Scientist: The site on this arsenate reductase family protein from Zobellia mixes charged side chains with a small nonpolar patch on a helix. How does a nanobody cover the patch while satisfying the charges around it?

The target sequence is: MPELATSEYEIILYYNPSRASAEKTLAYAIGEGLPVRDVDILKNIFTGTQLEELAERLSVTLEGLVNKEHPDFPSQFNDANLSDNDWIKLLRKSPKYIKEPIAIRGHKSIFVETPSDLSRL

The starting nanobody, numbered sequentially along its chain, is: QVQLQESGGGLVQAGGSLRLSCAASGSIPRFYYTGWYRQAPGKEREQVAGITKTKFEVYADSVKGRFTISRDNDTVYLQMNSLKPEDTAVYYCAAFDHESGPPPRVDRYWGQGTQVTVSS

The two are predicted to dock like this:
């Protein structure tokens, strides 16, 4: 079974490089000299098992991994009662809808809301 | 090969202002991140301010409200107002290229530095 990449020393940063939030977060890490390993979520598609592990680590449901505020997010899914498997299929087909950035260091896993959140890992 | 050159340093009285400039032989906008760092004698180099490709600004707490970073084409500026003797240091411009991938790569380019001295 593939596992999520983790490191006790490096911050593993899962992001979409085309998003402003990702740029701000990675720039913070680079400018502060934090040990970061960035992973492009559009080029490195999570497996269903990895998405389940991610949700568990972040203490959210699979639906909780979905960025419904994404400008291209289809409005018909805002109130949809989809199964976990349906959410997994959506996120694997359209990883741009994954809430990002996500940062992992050791057993700590967070959604990055402001770039300085990286200093708490 | 990218080369960075700082200018605008000098001697100024406390409460005064200076504007530092950083020019690159290559295009500043192509860098993922550009920043100003300073190093006082006997201290470690610290980040003062930085600016991203999309002009998101970062500041050290010690300079917030007094210093402003900006970028205009191939030049990055640091406007320093309300200067204090504690701001005395050599100020360095740095630029960072970044490539994702296994392994990720960060290329760092540093200027030679410009002295800022704030007298009381």
């Amino acid at each position: 079974m593939p596992e999520l990449a983790t490191s006790e020393y490096e911050i593993i940063l899962y992001y979409n490089p085309s998003r402003a939030s990702a740029e701000k977060t990675l720039a913070y890490a680079i400018g502060e000299g934090l040990p970061v390993r960035d992973v492009d979520i559009l080029k490195n598609i999570f497996t269903g098992t990895q998405l389940e592990e991610l949700a568990e680590r972040l203490s959210v449901t699979l639906e909780g991994l979905v960025n419904k505020e994404h400008p291209d997010f289809p409005s018909q899914f805002n109130d949809a009662n989809l199964s976990d498997n349906d959410w997994i299929k959506l996120l694997r087909k359209s990883p741009k809808y994954i809430k990002e950035p996500i940062a992992i260091r050791g057993h700590k896993s967070i959604f990055v809301e402001t770039p300085s959140d990286l200093s708490r890992l | 090969q990218v080369q960075l050159q700082e200018s605008g340093g000098g001697l100024v009285q406390a409460g005064g202002s200076l504007r530092l400039s950083c020019a690159a032989s290559g295009s500043i906008p192509r860098f993922y991140y550009t920043g100003w760092y300073r190093q006082a004698p006997g201290k470690e180099r610290e980040q003062v301010a930085g600016i991203t490709k999309t002009k998101f600004e970062v500041y050290a707490d010690s300079v917030k409200g007094r210093f402003t970073i900006s970028r205009d084409n191939d030049t990055v500026y640091l406007q320093m107002n309300s200067l204090k003797p504690e701001d005395t240091a050599v100020y360095y411009c740095a630029a960072f290229d970044h490539e994702s991938g296994p392994p990720p790569r960060v290329d760092r380019y540093w200027g030679q530095g410009t002295q800022v001295t704030v007298s009381s």

Colleague: All structures and outcomes here are model predictions, untested by experiment. Initially, the binder's Y32, Y33, F96, H98 and V106 cover the target's L26, A27, I30 and G31, while framework residues Y37 and Q47 hydrogen-bond to G31 and E32. CDR2 faces the target's E23 and K24, and CDR3 reaches its R37 and D38. Each candidate is compared with the parent, the best design so far.

Scientist: Would T54N with P104I be preferred over the starting design?

Colleague: Yes, it is predicted to bind better and becomes the parent. In CDR2, N54 keeps threonine's hold on the target's E23 and adds a backbone hydrogen bond to it. In CDR3, I104 trades proline's contact with R37 for L26, V36 and D38, and pairs backbone to backbone with V36. Unlike proline, isoleucine has an amide hydrogen to donate, which may help, but either swap could explain the gain.

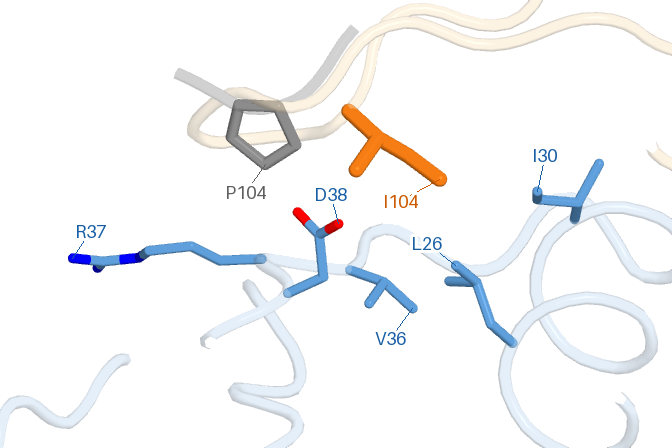
P104I beside target L26, V36, R37 and D38, with the old side chain gray, the new one orange and target residues blue. Here and below, any dashes link polar atoms that lie close in one sampled model; the text goes by what most predictions agree on, which may be fewer bonds.

Scientist: Should I prioritize F96Y with S100T?

Colleague: No, predicted binding falls sharply. In the parent's CDR3, F96 rests on the target's I30 and G31, and S100 hydrogen-bonds to D38. The candidate has no reliable pose, so I can't tell which addition, hydroxyl or methyl, causes trouble.

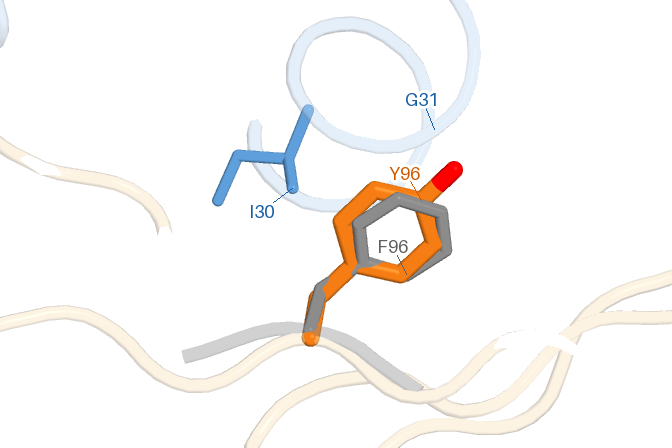
F96Y near target I30 and G31, with the variant overlaid on the parent's pose.

Scientist: Should P103T with I104V be avoided?

Colleague: Not necessarily; it is predicted to be neutral, and the parent stays. T103 loses proline's contact with the target's E10, and the shorter V104 touches R37 instead of pairing with V36. The binder's H98 gains a hydrogen bond to D38, which may compensate.

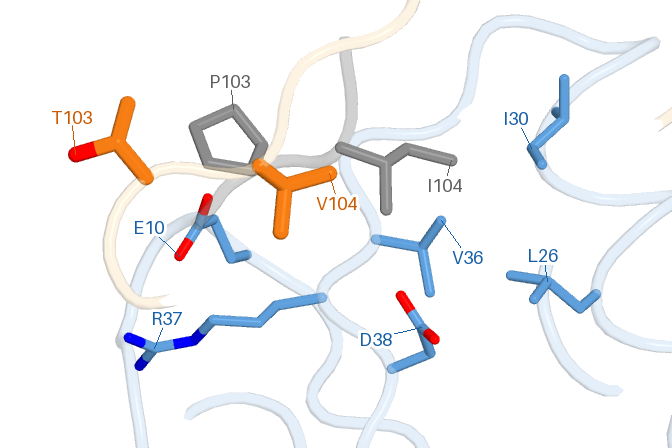
P103T and I104V with target E10, V36, R37 and D38.

Scientist: Before I order F56N, does it hurt binding?

Colleague: No, it is predicted to help, and we carry it forward. This CDR2 phenylalanine lies against the target's A20, E23 and K24. Asparagine still touches A20 and K24 and hydrogen-bonds to E23, so a small amide seems to suit these charged surroundings better than a ring. The binder's Y32 also gains a bond to E23's backbone, though N54 loses its backbone bond.

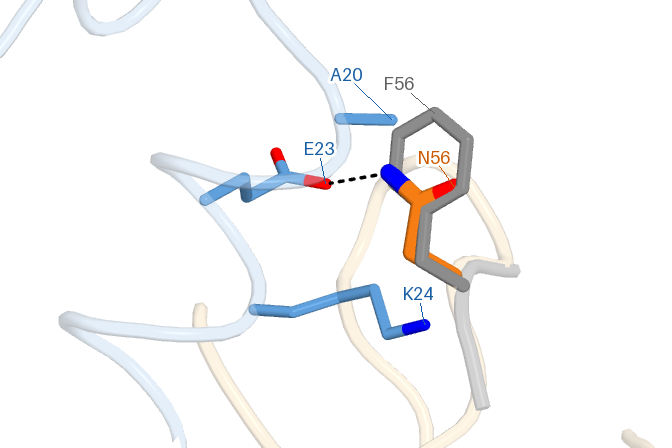
F56N beside target A20, E23 and K24.

Scientist: Does F96H bring about stronger binding?

Colleague: No, predicted binding roughly matches the parent's, so F96 stays. Histidine keeps the target's I30 but loses G31, while the binder's R108 gains a hydrogen bond to I30's backbone. A compact polar ring appears tolerable here.

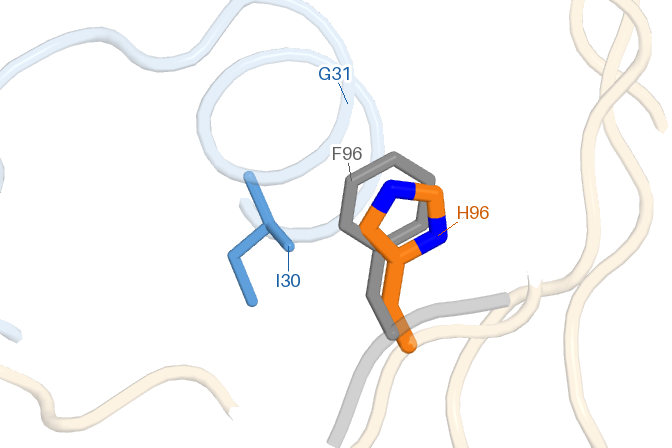
F96H next to target I30 and G31.

Scientist: Would Y32R with Y33F be preferred over the parent?

Colleague: No, the parent is predicted to bind far better. In CDR1, Y32 spans the target's E23, L26, A27 and I30, and Y33 covers A27 and G31. The candidate finds no dependable pose. Putting a charge on that nonpolar patch is a plausible cause, but Y33's lost hydroxyl could matter too.

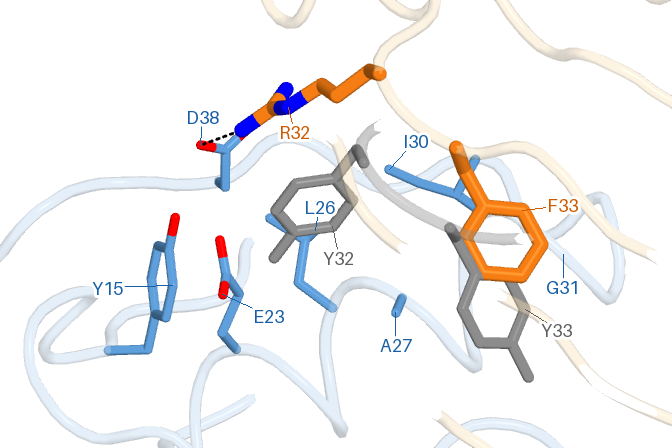
Y32R and Y33F with target E23, L26, A27, I30 and G31.

Scientist: Does N54W with S100N deserve priority?

Colleague: No, expected binding drops steeply. The parent's N54 and S100 hydrogen-bond to the target's E23 and D38, respectively. Larger replacements might disrupt either bond, but without a trustworthy pose that remains a guess.

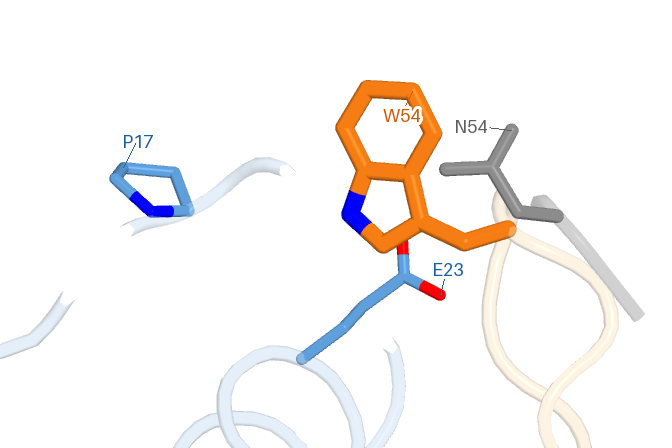
N54W near target P17 and E23, with the variant superimposed on the parent's pose.

Scientist: Should I steer clear of Y32R with N54Q?

Colleague: Yes, predicted binding is far weaker, again without a settled pose. Arginine removes the ring covering the target helix, and glutamine lengthens the amide that bonds to E23. Y32R is common to both such CDR1 losses, which makes it suspect, though it never appears alone.

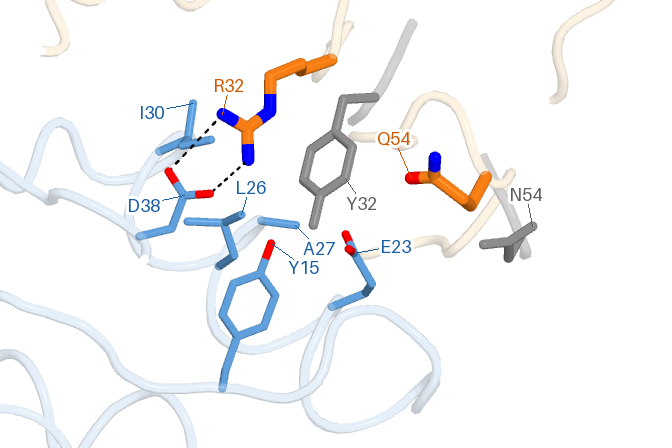
Y32R and N54Q with target E23, L26, A27 and I30.

Scientist: Before F96Y alone goes on the order sheet, does it hurt?

Colleague: Yes, predicted binding suffers badly, and no convincing pose emerges. The hydroxyl is therefore enough, without S100T. Since histidine is tolerated, I infer that the problem is extra length against the target's I30 and G31, more than polarity itself.

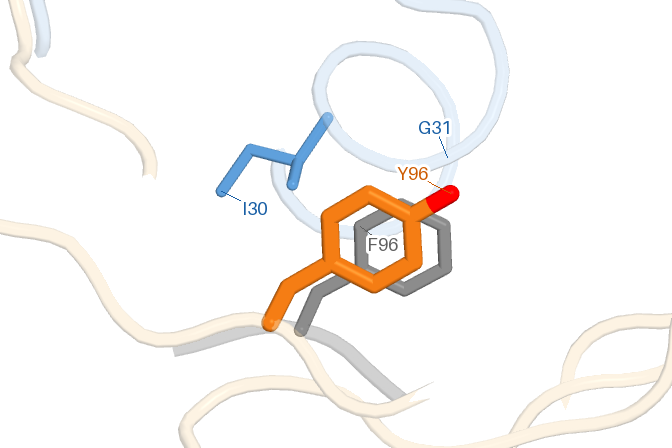
F96Y beside target I30 and G31.

Scientist: Does T52I strengthen binding?

Colleague: No, modelled binding weakens greatly. In CDR2, threonine's hydroxyl bonds to the target's E23; isoleucine cannot, and touches A27 instead. The binder's Y32 also loses E23, and Y33 loses A27. A new salt bridge from the binder's K53 to E23 doesn't make up for it, suggesting that the small hydroxyl helps seat both loops.

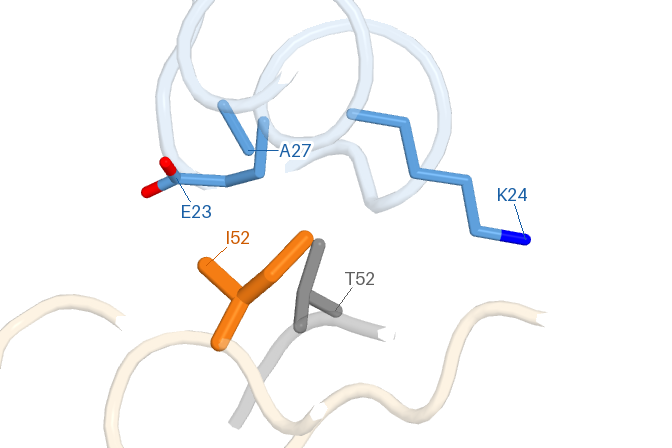
T52I with target E23, K24 and A27.

Scientist: Would V58L be preferred over the parent?

Colleague: Yes, it is predicted to bind better and becomes the new parent. This CDR2 valine touches only the target's K24, whereas leucine also reaches A27 and Y28. The longer side chain probably buries more of the helix's nonpolar surface, outweighing the contact that the binder's I104 loses with L26.

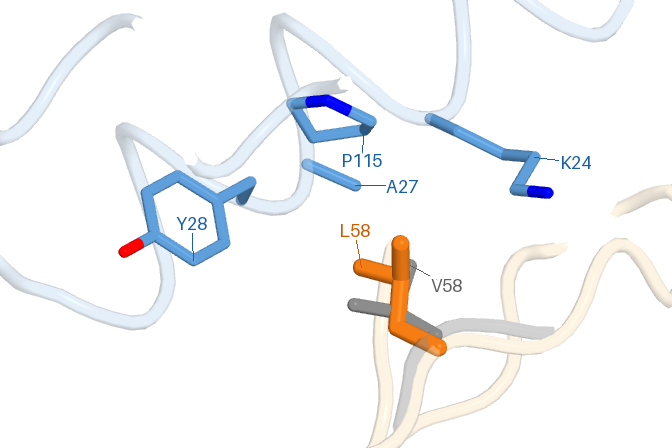
V58L against target K24, A27, Y28 and P115.

Scientist: Should I prioritize P102G?

Colleague: No, predicted binding falls. The CDR3 proline leans on the target's R37, while glycine makes no lasting contact. The binder's H98 regains its bond to D38, but the lost packing and a floppier loop presumably cost more.

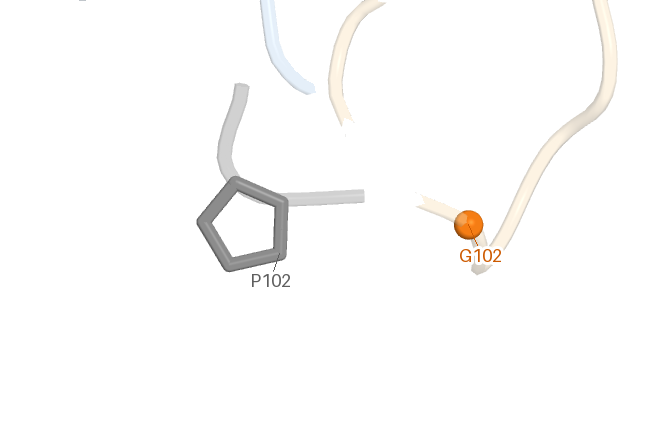
P102G, with the parent overlaid on the new pose and no target residue near enough to draw.

Scientist: Should N56K with H98P be avoided?

Colleague: Yes, expected binding drops drastically, leaving no credible pose. N56 bonds to the target's E23, and H98 in CDR3 touches I30. Lysine might be repelled by the target's K24, or proline might distort CDR3; this candidate can't separate them.

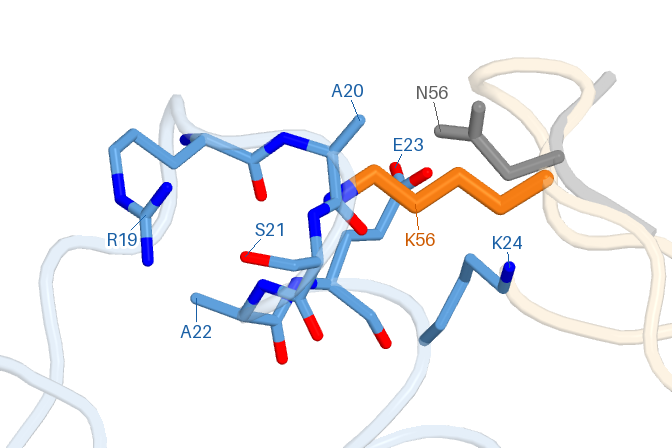
N56K near target A20, E23 and K24, with the variant placed on the parent's pose.

Scientist: Before I order G101Y with R108M, does that pair hurt?

Colleague: Yes, predicted binding suffers greatly. Both CDR3 positions only graze the target in the parent. Y101 now presses on R37 and D38, while M108 still just brushes I30. Meanwhile the binder's Y32, F96 and H98 lose contact with A27, G31 and I30, respectively. The pair may gain at the rim by unseating the centre.

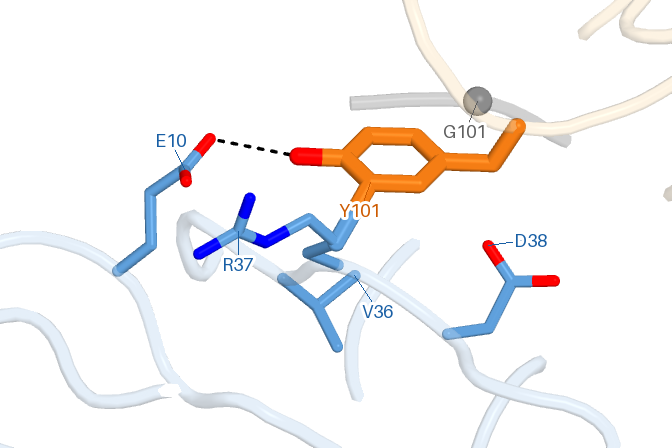
G101Y with target E10, V36, R37 and D38.

Scientist: Does N56D with G101K give stronger binding?

Colleague: No, predicted binding weakens. D56 retains only the target's K24, and K101 finds no stable partner. The binder's T52 and N54 also lose their hydrogen bonds to E23. Aspartate cannot donate as asparagine does and probably repels E23, although G101K may contribute.

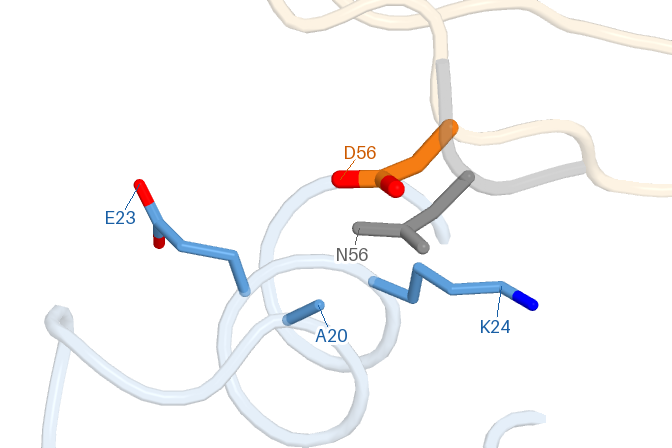
N56D beside target A20, E23 and K24.

Scientist: Would Y32F with H98Y be preferred over the parent?

Colleague: Yes, it is predicted to bind better, so both swaps are kept. F32 covers the target's E23, L26, A27 and I30 just as tyrosine does in the parent, so the hydroxyl seems dispensable. Y98 extends histidine's contact with I30 to L26 and D38. That broader coverage may explain the gain, but neither swap is isolated.

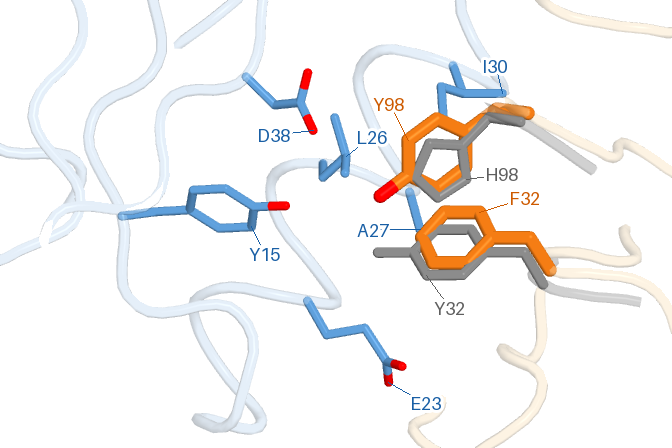
Y32F and H98Y with target E23, L26, A27, I30 and D38.

Scientist: Which design is best overall?

Colleague: That last candidate, carrying Y32F, T54N, F56N, V58L, H98Y and P104I. It has a confidently modelled interface and is predicted to bind far better than the start.

Its sequence is: QVQLQESGGGLVQAGGSLRLSCAASGSIPRFFYTGWYRQAPGKEREQVAGITKNKNELYADSVKGRFTISRDNDTVYLQMNSLKPEDTAVYYCAAFDYESGPPIRVDRYWGQGTQVTVSS

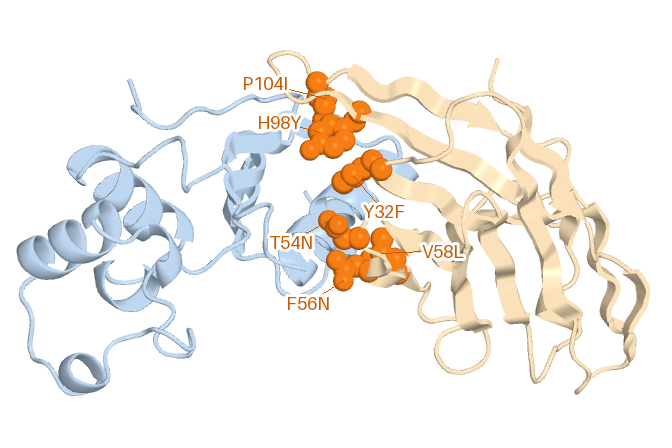
The final complex, with the target pale blue, the binder pale orange and side chains changed from the start as orange spheres.

Scientist: So what does this target want from a binder?

Colleague: The predictions favor nonpolar cover over the target's L26, A27, I30 and G31, supplied by the binder's F32, Y33, F96, Y98 and V106, with L58 reaching Y28. Around the target's E23, they favor small, neutral hydrogen-bond donors: T52, N54 and N56. The binder's Y37, Q47 and S100 keep their bonds to G31, E32 and D38, and position 102 does better as proline than glycine.

They disfavor tyrosine at binder position 96 and isoleucine at 52. Less certainly, since these swaps come in pairs, they argue against arginine at 32, charge at 56, proline at 98 and larger side chains at 54, 100 or 101.